Interviewer: The target is a CRM domain-containing protein from Verrucomicrobiota, possibly just one domain of it, and the binder is a nanobody.

The target sequence is: MTLSGKDRGKIKSVLKTRKVDLKLGKKGLSSNFLDEAKKVISVDKMIKVSLDADKRKRKEQTQAFAQTLGLSHISTVGRTASFCQVDEF

The starting nanobody is: QVQLQESGGGLVQAGGSLRLSCVASGRTFSQYSMVWFRQAPGKERKFVAAIWDPNAVYAESVKGRFTISRDNAKNTVHLQMNSLKPEDTAVYYCHSFNPRTGEEYWGKGTQVTVSS

A model of the two together, with the target as the first chain:
């Protein structure tokens, strides 16, 4: 699902100053990690996560995270990926 | 009430194949991400595959061997598991999360046992 350019810009601005909420560990996309992510999303409707140092793995993790939780991927800067629940923005 | 029900598990020899199904009831899930997790004895549940049309993603350990697919007319998600290994032995769970409402659903799981 793709957001409009105007909506995306607003969301990117808010996420730019947000601290990293979670760091993906060696266990990967475990139910425990995802349960923590669900708590953040349920309150804030957006989330910022730190991913693997390897670029190829980060791309896969980004898509898997977004698809697993039904989120829109907004941006990635370095190892940090930002996501939001689409209907709120 | 929304329910997810898995089926298709069983005992299979290494190198064999199984096809898991997850039937959703109580509402249409065509707009939602549908996810397979698995849990080996003594371990936490781990991501296996997810489908959120038109895209599918897989855990590295199953890429190339497992295929997730969706039949929206039947409100059903499948996991085709080929070239099975003993390390694939686990209870497989179907899962869906709605980030809009915070609602989440889990099936009861189906056992897959791969013997050498």
């Amino acid at each position: 699902m793709t957001l409009s350019g105007k909506d995306r810009g607003k969301i990117k601005s808010v996420l730019k100053t947000r601290k990293v909420d979670l760091k993906l560990g060696k266990k990967g996309l475990s139910s425990n990690f995802l349960d923590e992510a669900k708590k953040v999303i349920s309150v804030d409707k957006m989330i910022k996560v730190s991913l693997d140092a390897d670029k190829r793995k980060r791309k896969e993790q980004t898509q898997a995270f977004a698809q697993t939780l039904g989120l829109s991927h907004i941006s990635t800067v370095g190892r940090t990926a930002s996501f939001c629940q689409v209907d709120e923005f | 009430q929304v329910q997810l029900q898995e089926s298709g598990g069983g005992l299979v020899q290494a190198g064999g194949s199984l096809r898991l199904s997850c039937v959703a009831s109580g509402r249409t899930f065509s707009q939602y991400s549908m996810v397979w997790f698995r849990q080996a004895p003594g371990k936490e549940r781990k991501f296996v595959a997810a489908i959120w049309d038109p895209n599918a993603v897989y855990a590295e350990s199953v890429k190339g061997r497992f295929t997730i697919s969706r039949d929206n007319a039947k409100n059903t998600v499948h996991l085709q598991m080929n070239s099975l290994k003993p390390e694939d032995t686990a209870v497989y769970y179907c899962h869906s999360f709605n980030p809009r409402t915070g609602e989440e659903y889990w099936g009861k799981g189906t056992q897959v046992t791969v013997s050498s």

Where do they meet?

Designer: On a mostly helical face of the target, including Lys38, Gln67 and Thr68, bordered by loops around Leu29, Gly70 and Gln85. The nanobody uses its framework as well as its three CDR loops. Numbering runs sequentially along each chain, without an antibody scheme. All structures and outcomes here are computational predictions, and none has been measured.

Interviewer: What does A56S/R100Q do to the starting design?

Designer: Predicted affinity falls. Arg100 in CDR3 forms a salt bridge with the target's Asp87, while neutral glutamine instead hydrogen-bonds to the neighbouring Val86 backbone. Position 56 in CDR2 only grazes the target either way, so the lost charge pair is the likelier cause, though it isn't isolated.

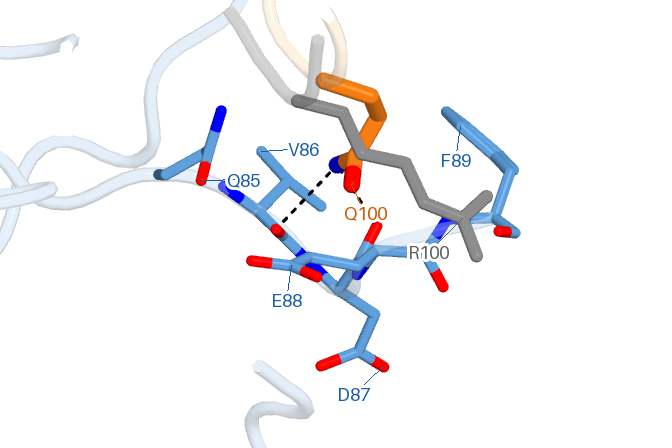
Close-up of R100Q, with the old side chain gray, the new one orange, and target residues, including Val86 and Asp87, blue. Throughout, dashed lines are the polar contacts of just the one model drawn; the description keeps to bonds found in a majority of the models.

Interviewer: And S33R/V35W?

Designer: That variant ranks far worse. In CDR1, Ser33 hydrogen-bonds to the backbone of target Gln67, and Val35 rests against target Thr68. Two much bulkier side chains may not fit so close to the helix, but the variant has no reliable placement to confirm this.

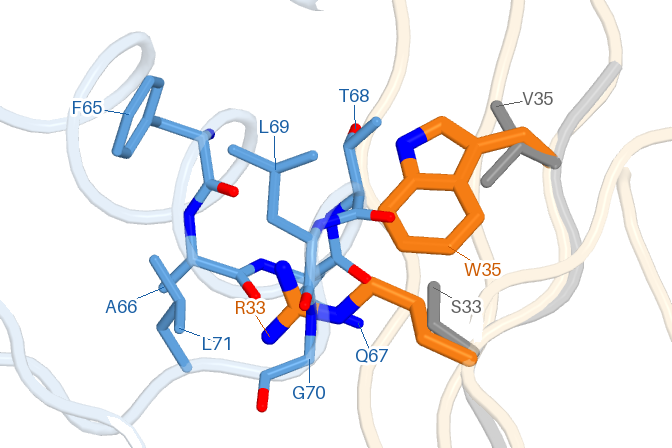
S33R/V35W laid onto the earlier design's pose, near target Gln67 and Thr68.

Interviewer: What about S33G?

Designer: It is predicted to weaken binding. Glycine has no hydroxyl, so the bond to the target's Gln67 backbone disappears, and binder Pro99 also loses touch with target Leu69. Smallness alone seems insufficient at position 33.

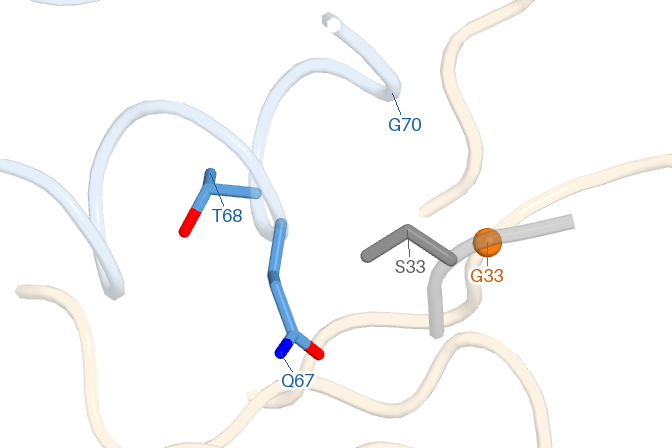
S33G beside target Gln67, Thr68 and Gly70.

Interviewer: How does P99T fare?

Designer: It underperforms badly in silico. Pro99 in CDR3 nestles against the target's Leu69, Gly70, Leu71 and Gln85, and with threonine no convincing arrangement emerges. Proline's ring restricts the backbone, so it probably shapes the loop as well as supplying packing.

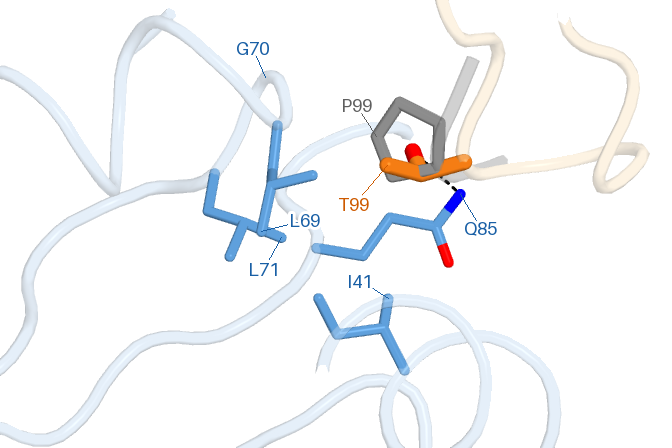
P99T among target Leu69, Gly70, Leu71 and Gln85.

Interviewer: And E104D?

Designer: Predicted affinity is essentially unchanged, so the starting design remains the current lead. Either acid at this CDR3 position forms a salt bridge with target Lys38 while lying near the like-charged Asp35. Aspartate adds packing against that lysine, to no evident benefit.

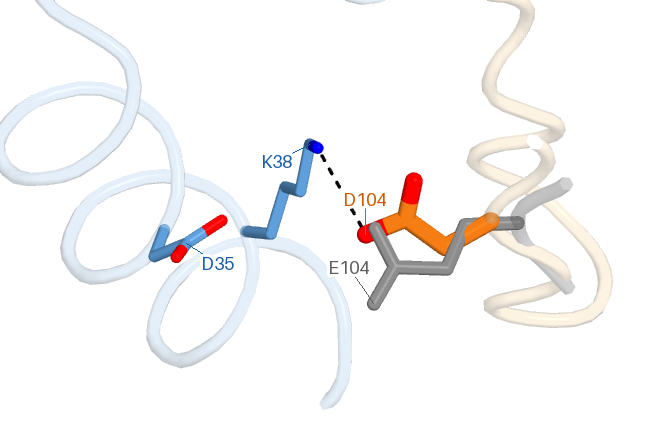
E104D with target Asp35 and Lys38.

Interviewer: What happens with P99T/R100L?

Designer: The modelled interaction gets much weaker. The pair removes both the proline ring and the charge that pairs with target Asp87, and the new contacts can't be assigned. P99T alone already causes a large drop, so leucine's own effect is unclear.

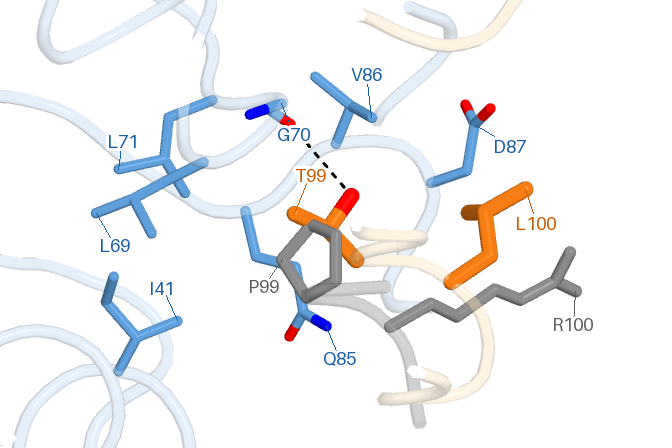
P99T/R100L near target Leu71, Gln85 and Asp87.

Interviewer: How about V35L/W52V/V57T?

Designer: It ranks worse. Leu35 only skims target Thr68, where valine packs. In CDR2, Val52 hardly reaches the target's Gln67 and Gly70, which tryptophan covers, and Thr57 keeps target Ala64 but lets go of Gln63 and Gln67. Framework Phe47 also loses its backbone hydrogen bond to target Leu29. The fit looks generally looser, and no single substitution can be blamed.

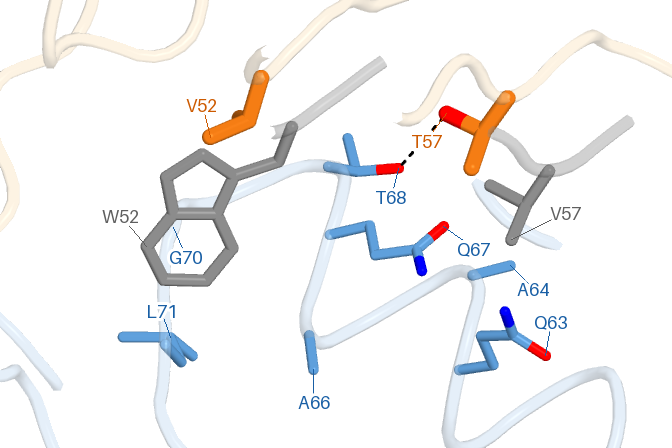
W52V/V57T with target Gln63, Ala64, Gln67 and Gly70.

Interviewer: And I51L/P99F?

Designer: Predicted affinity falls sharply, and the binding geometry becomes uncertain. Ile51 in CDR2 merely brushes target Gln67, whereas Pro99 is well packed. Given P99T, I suspect the loss of proline, although position 51 could contribute.

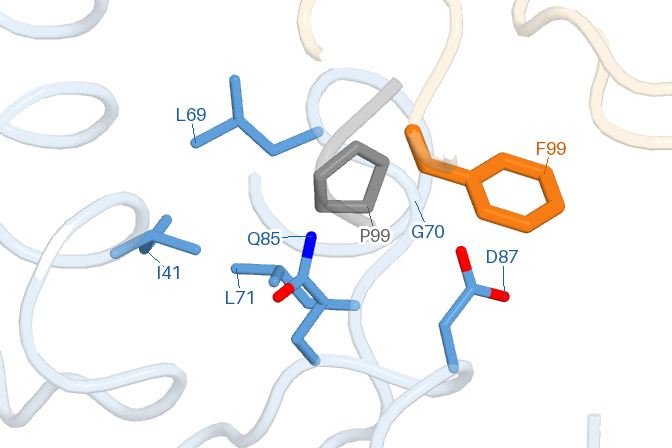
P99F near target Ile41, Leu69, Leu71 and Gln85.

Interviewer: What does S33I/A50D give?

Designer: A far worse ranking, with no dependable model of the complex. Ser33 and CDR2's Ala50 both meet target Gln67. Isoleucine cannot make serine's side-chain hydrogen bond, and aspartate puts a charge where a methyl group packs. Either could be costly.

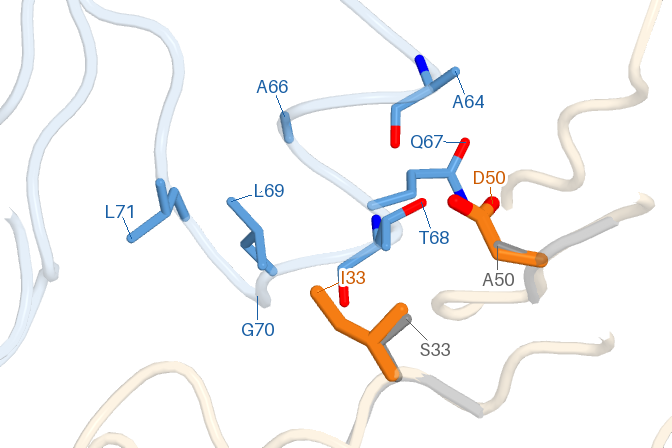
S33I/A50D laid onto the earlier design's pose, beside target Ala64, Gln67 and Thr68.

Interviewer: And S33R/N55R/F97R?

Designer: It is predicted to weaken binding greatly. In the current lead, Ser33 and the Asn55 backbone in CDR2 hydrogen-bond to target Gln67, while Phe97 in CDR3 lies against target Lys38 and Leu69. Long, positive arginines might crowd the helix or repel that lysine, but where they would sit is unresolved.

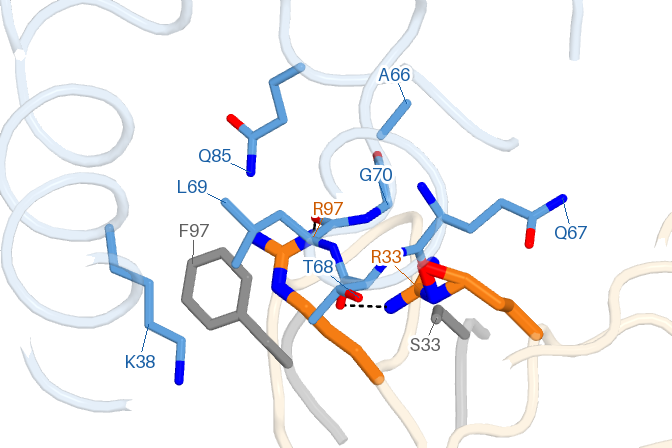
S33R/F97R with target Lys38, Gln67 and Leu69.

Interviewer: What about V57S?

Designer: It outperforms the starting design in silico and becomes the current lead. Serine keeps valine's packing on target Gln63 and Ala64 but gives up that on Gln67. The binder's Ala56 backbone gains a hydrogen bond to target Gln63, although Pro99 slips off target Leu69. A smaller, unbranched side chain may let CDR2 settle better against the helix. The earlier threonine is branched like valine, but its companion substitutions cloud that comparison.

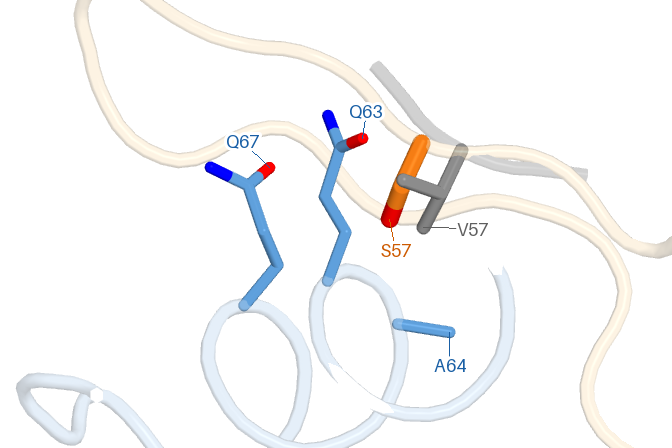
V57S beside target Gln63, Ala64 and Gln67.

Interviewer: How does A50F/P99A compare with that lead?

Designer: It ranks far worse and can't be placed reliably. Phenylalanine adds a large ring where Ala50 meets target Gln67, and alanine replaces the proline lying against target Gly70 and Gln85. Crowding and a slacker CDR3 are both plausible.

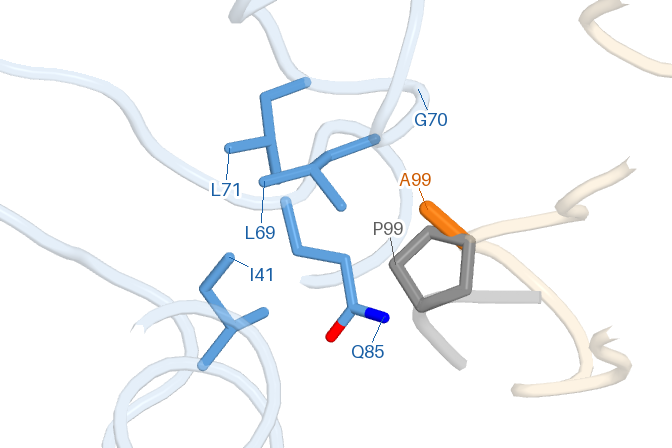
P99A near target Gly70, Leu71 and Gln85.

Interviewer: And Y32K/W52M/A56T?

Designer: Predicted affinity rises, and all three are carried forward. Flexible Met52 keeps tryptophan's contacts with target Gln67 and Gly70 but not those with Leu71 and Val86. Thr56 retains the backbone bond to target Gln63, and position 32 in CDR1 has no consistent contact either way.

Elsewhere, the binder's Arg45 and Pro99 backbones gain hydrogen bonds to target Ser31 and Lys45, respectively. Binder Glu44 loses its salt bridge to target Lys27, and Ser57 its packing on target Gln63. The interface may be resettling, but no one substitution can take the credit.

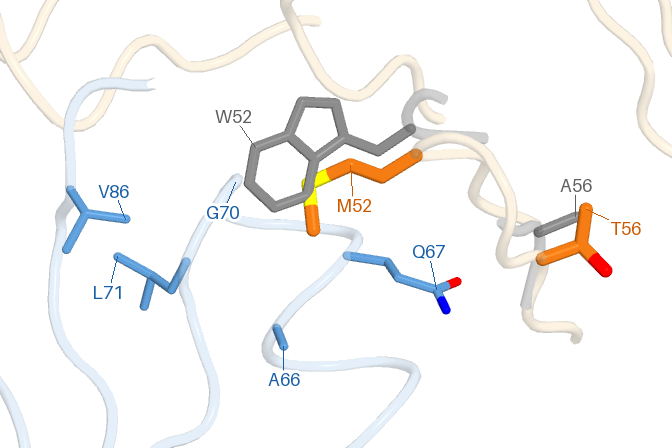
W52M/A56T with target Gln67, Gly70, Leu71 and Val86.

Interviewer: What comes of Q31L/G102A?

Designer: The modelled interaction gets stronger, making this the current lead. Gly102 in CDR3 scarcely reaches target Ser42, while alanine's methyl group packs against it and may also steady the loop. Position 31 in CDR1 makes no lasting contact before or after. That points toward Ala102, though the two aren't separated.

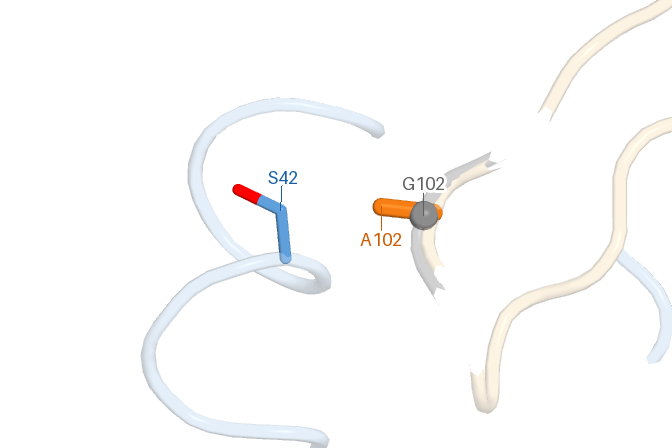
G102A beside target Ser42.

Interviewer: How about N55H/P99N?

Designer: It underperforms in silico. His55 packs on target Gln67, which asparagine only grazes in this lead. Asn99 hydrogen-bonds to the target's Leu69 and Gly70 backbones and still meets Gln85, but lacks proline's packing on Gly70 and Leu71. The backbone bonds from binder positions 99 and 100 to target Lys45 also go, as does Ala102's contact with target Ser42. The new contacts apparently don't repay the disturbance to CDR3.

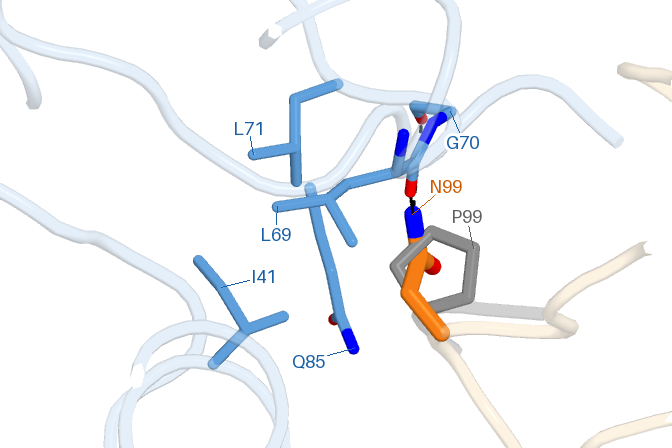
P99N among target Leu69, Gly70, Leu71 and Gln85.

Interviewer: What does E104D do in this background?

Designer: It ranks about level, so glutamate stays. Both acids pack against target Lys38, pair with its charge and remain near Asp35. The difference in length seems to matter little.

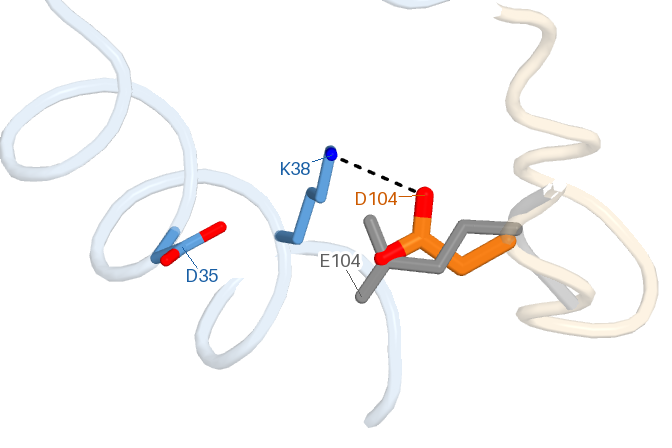
E104D near target Asp35 and Lys38.

Interviewer: And F97L?

Designer: Predicted affinity falls. Leucine keeps the contact with target Leu69 but loses Lys38. Binder Val35 and Met52 also lose their packing on target Thr68 and Gly70, respectively, and a few new contacts elsewhere don't compensate. The broad aromatic ring probably spans this patch better than leucine can.

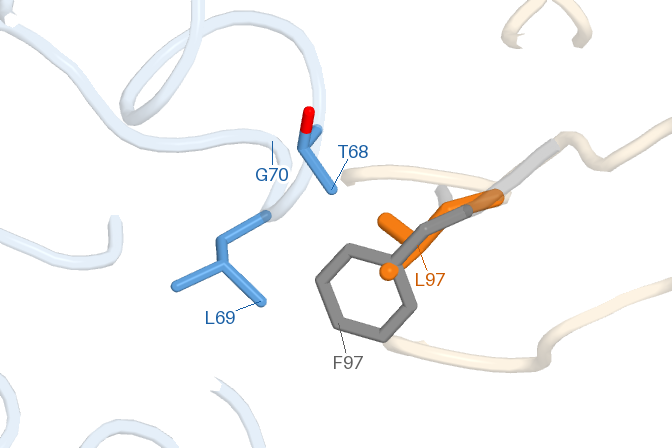
F97L, with the old binder laid onto the new pose, near target Thr68, Leu69 and Gly70.

Interviewer: Which design ranks best overall?

Designer: The one carrying Q31L/Y32K/W52M/A56T/V57S/G102A. It ranks far better than the start, and its interface is predicted with confidence.

Its sequence is: QVQLQESGGGLVQAGGSLRLSCVASGRTFSLKSMVWFRQAPGKERKFVAAIMDPNTSYAESVKGRFTISRDNAKNTVHLQMNSLKPEDTAVYYCHSFNPRTAEEYWGKGTQVTVSS

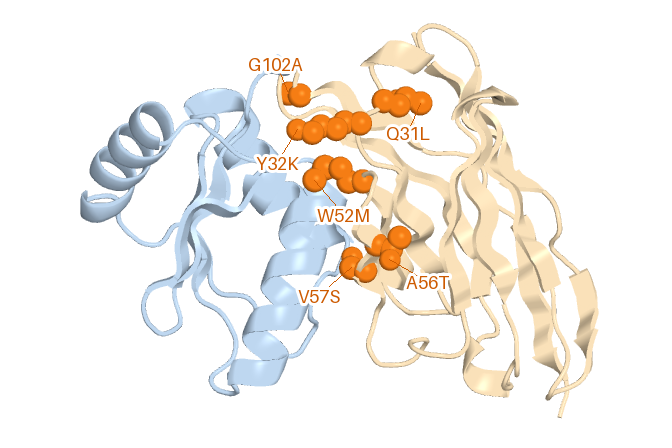
The whole final complex, with the target pale blue, the binder pale orange, and side chains that differ from the start as orange spheres.

Interviewer: So what does this target want from a binder?

Designer: Against the target helix from Ala64 to Thr68, the predictions favor compact side chains: hydrogen-bonding serines at 33 and 57, with Val35 and Ala50 for packing. Methionine at 52 is enough to reach target Gln67 and Gly70.

In CDR3, they favor aromatic Phe97 across target Lys38 and Leu69, and proline at 99 against Gly70, Leu71 and Gln85. The best design also keeps Arg100 and sets Ala102 against target Ser42, while either acid serves at 104. Framework Phe37, Glu44, Arg45 and Phe47 hold the target's stretch from Leu29 to Leu34, though no variant probes them.

The predictions argue against replacing Pro99, stripping Ser33 of its hydroxyl or trading Phe97 for leucine. They also discourage bulk or charge at 33 and 50, and bulk at 35, though that evidence comes only from combined substitutions.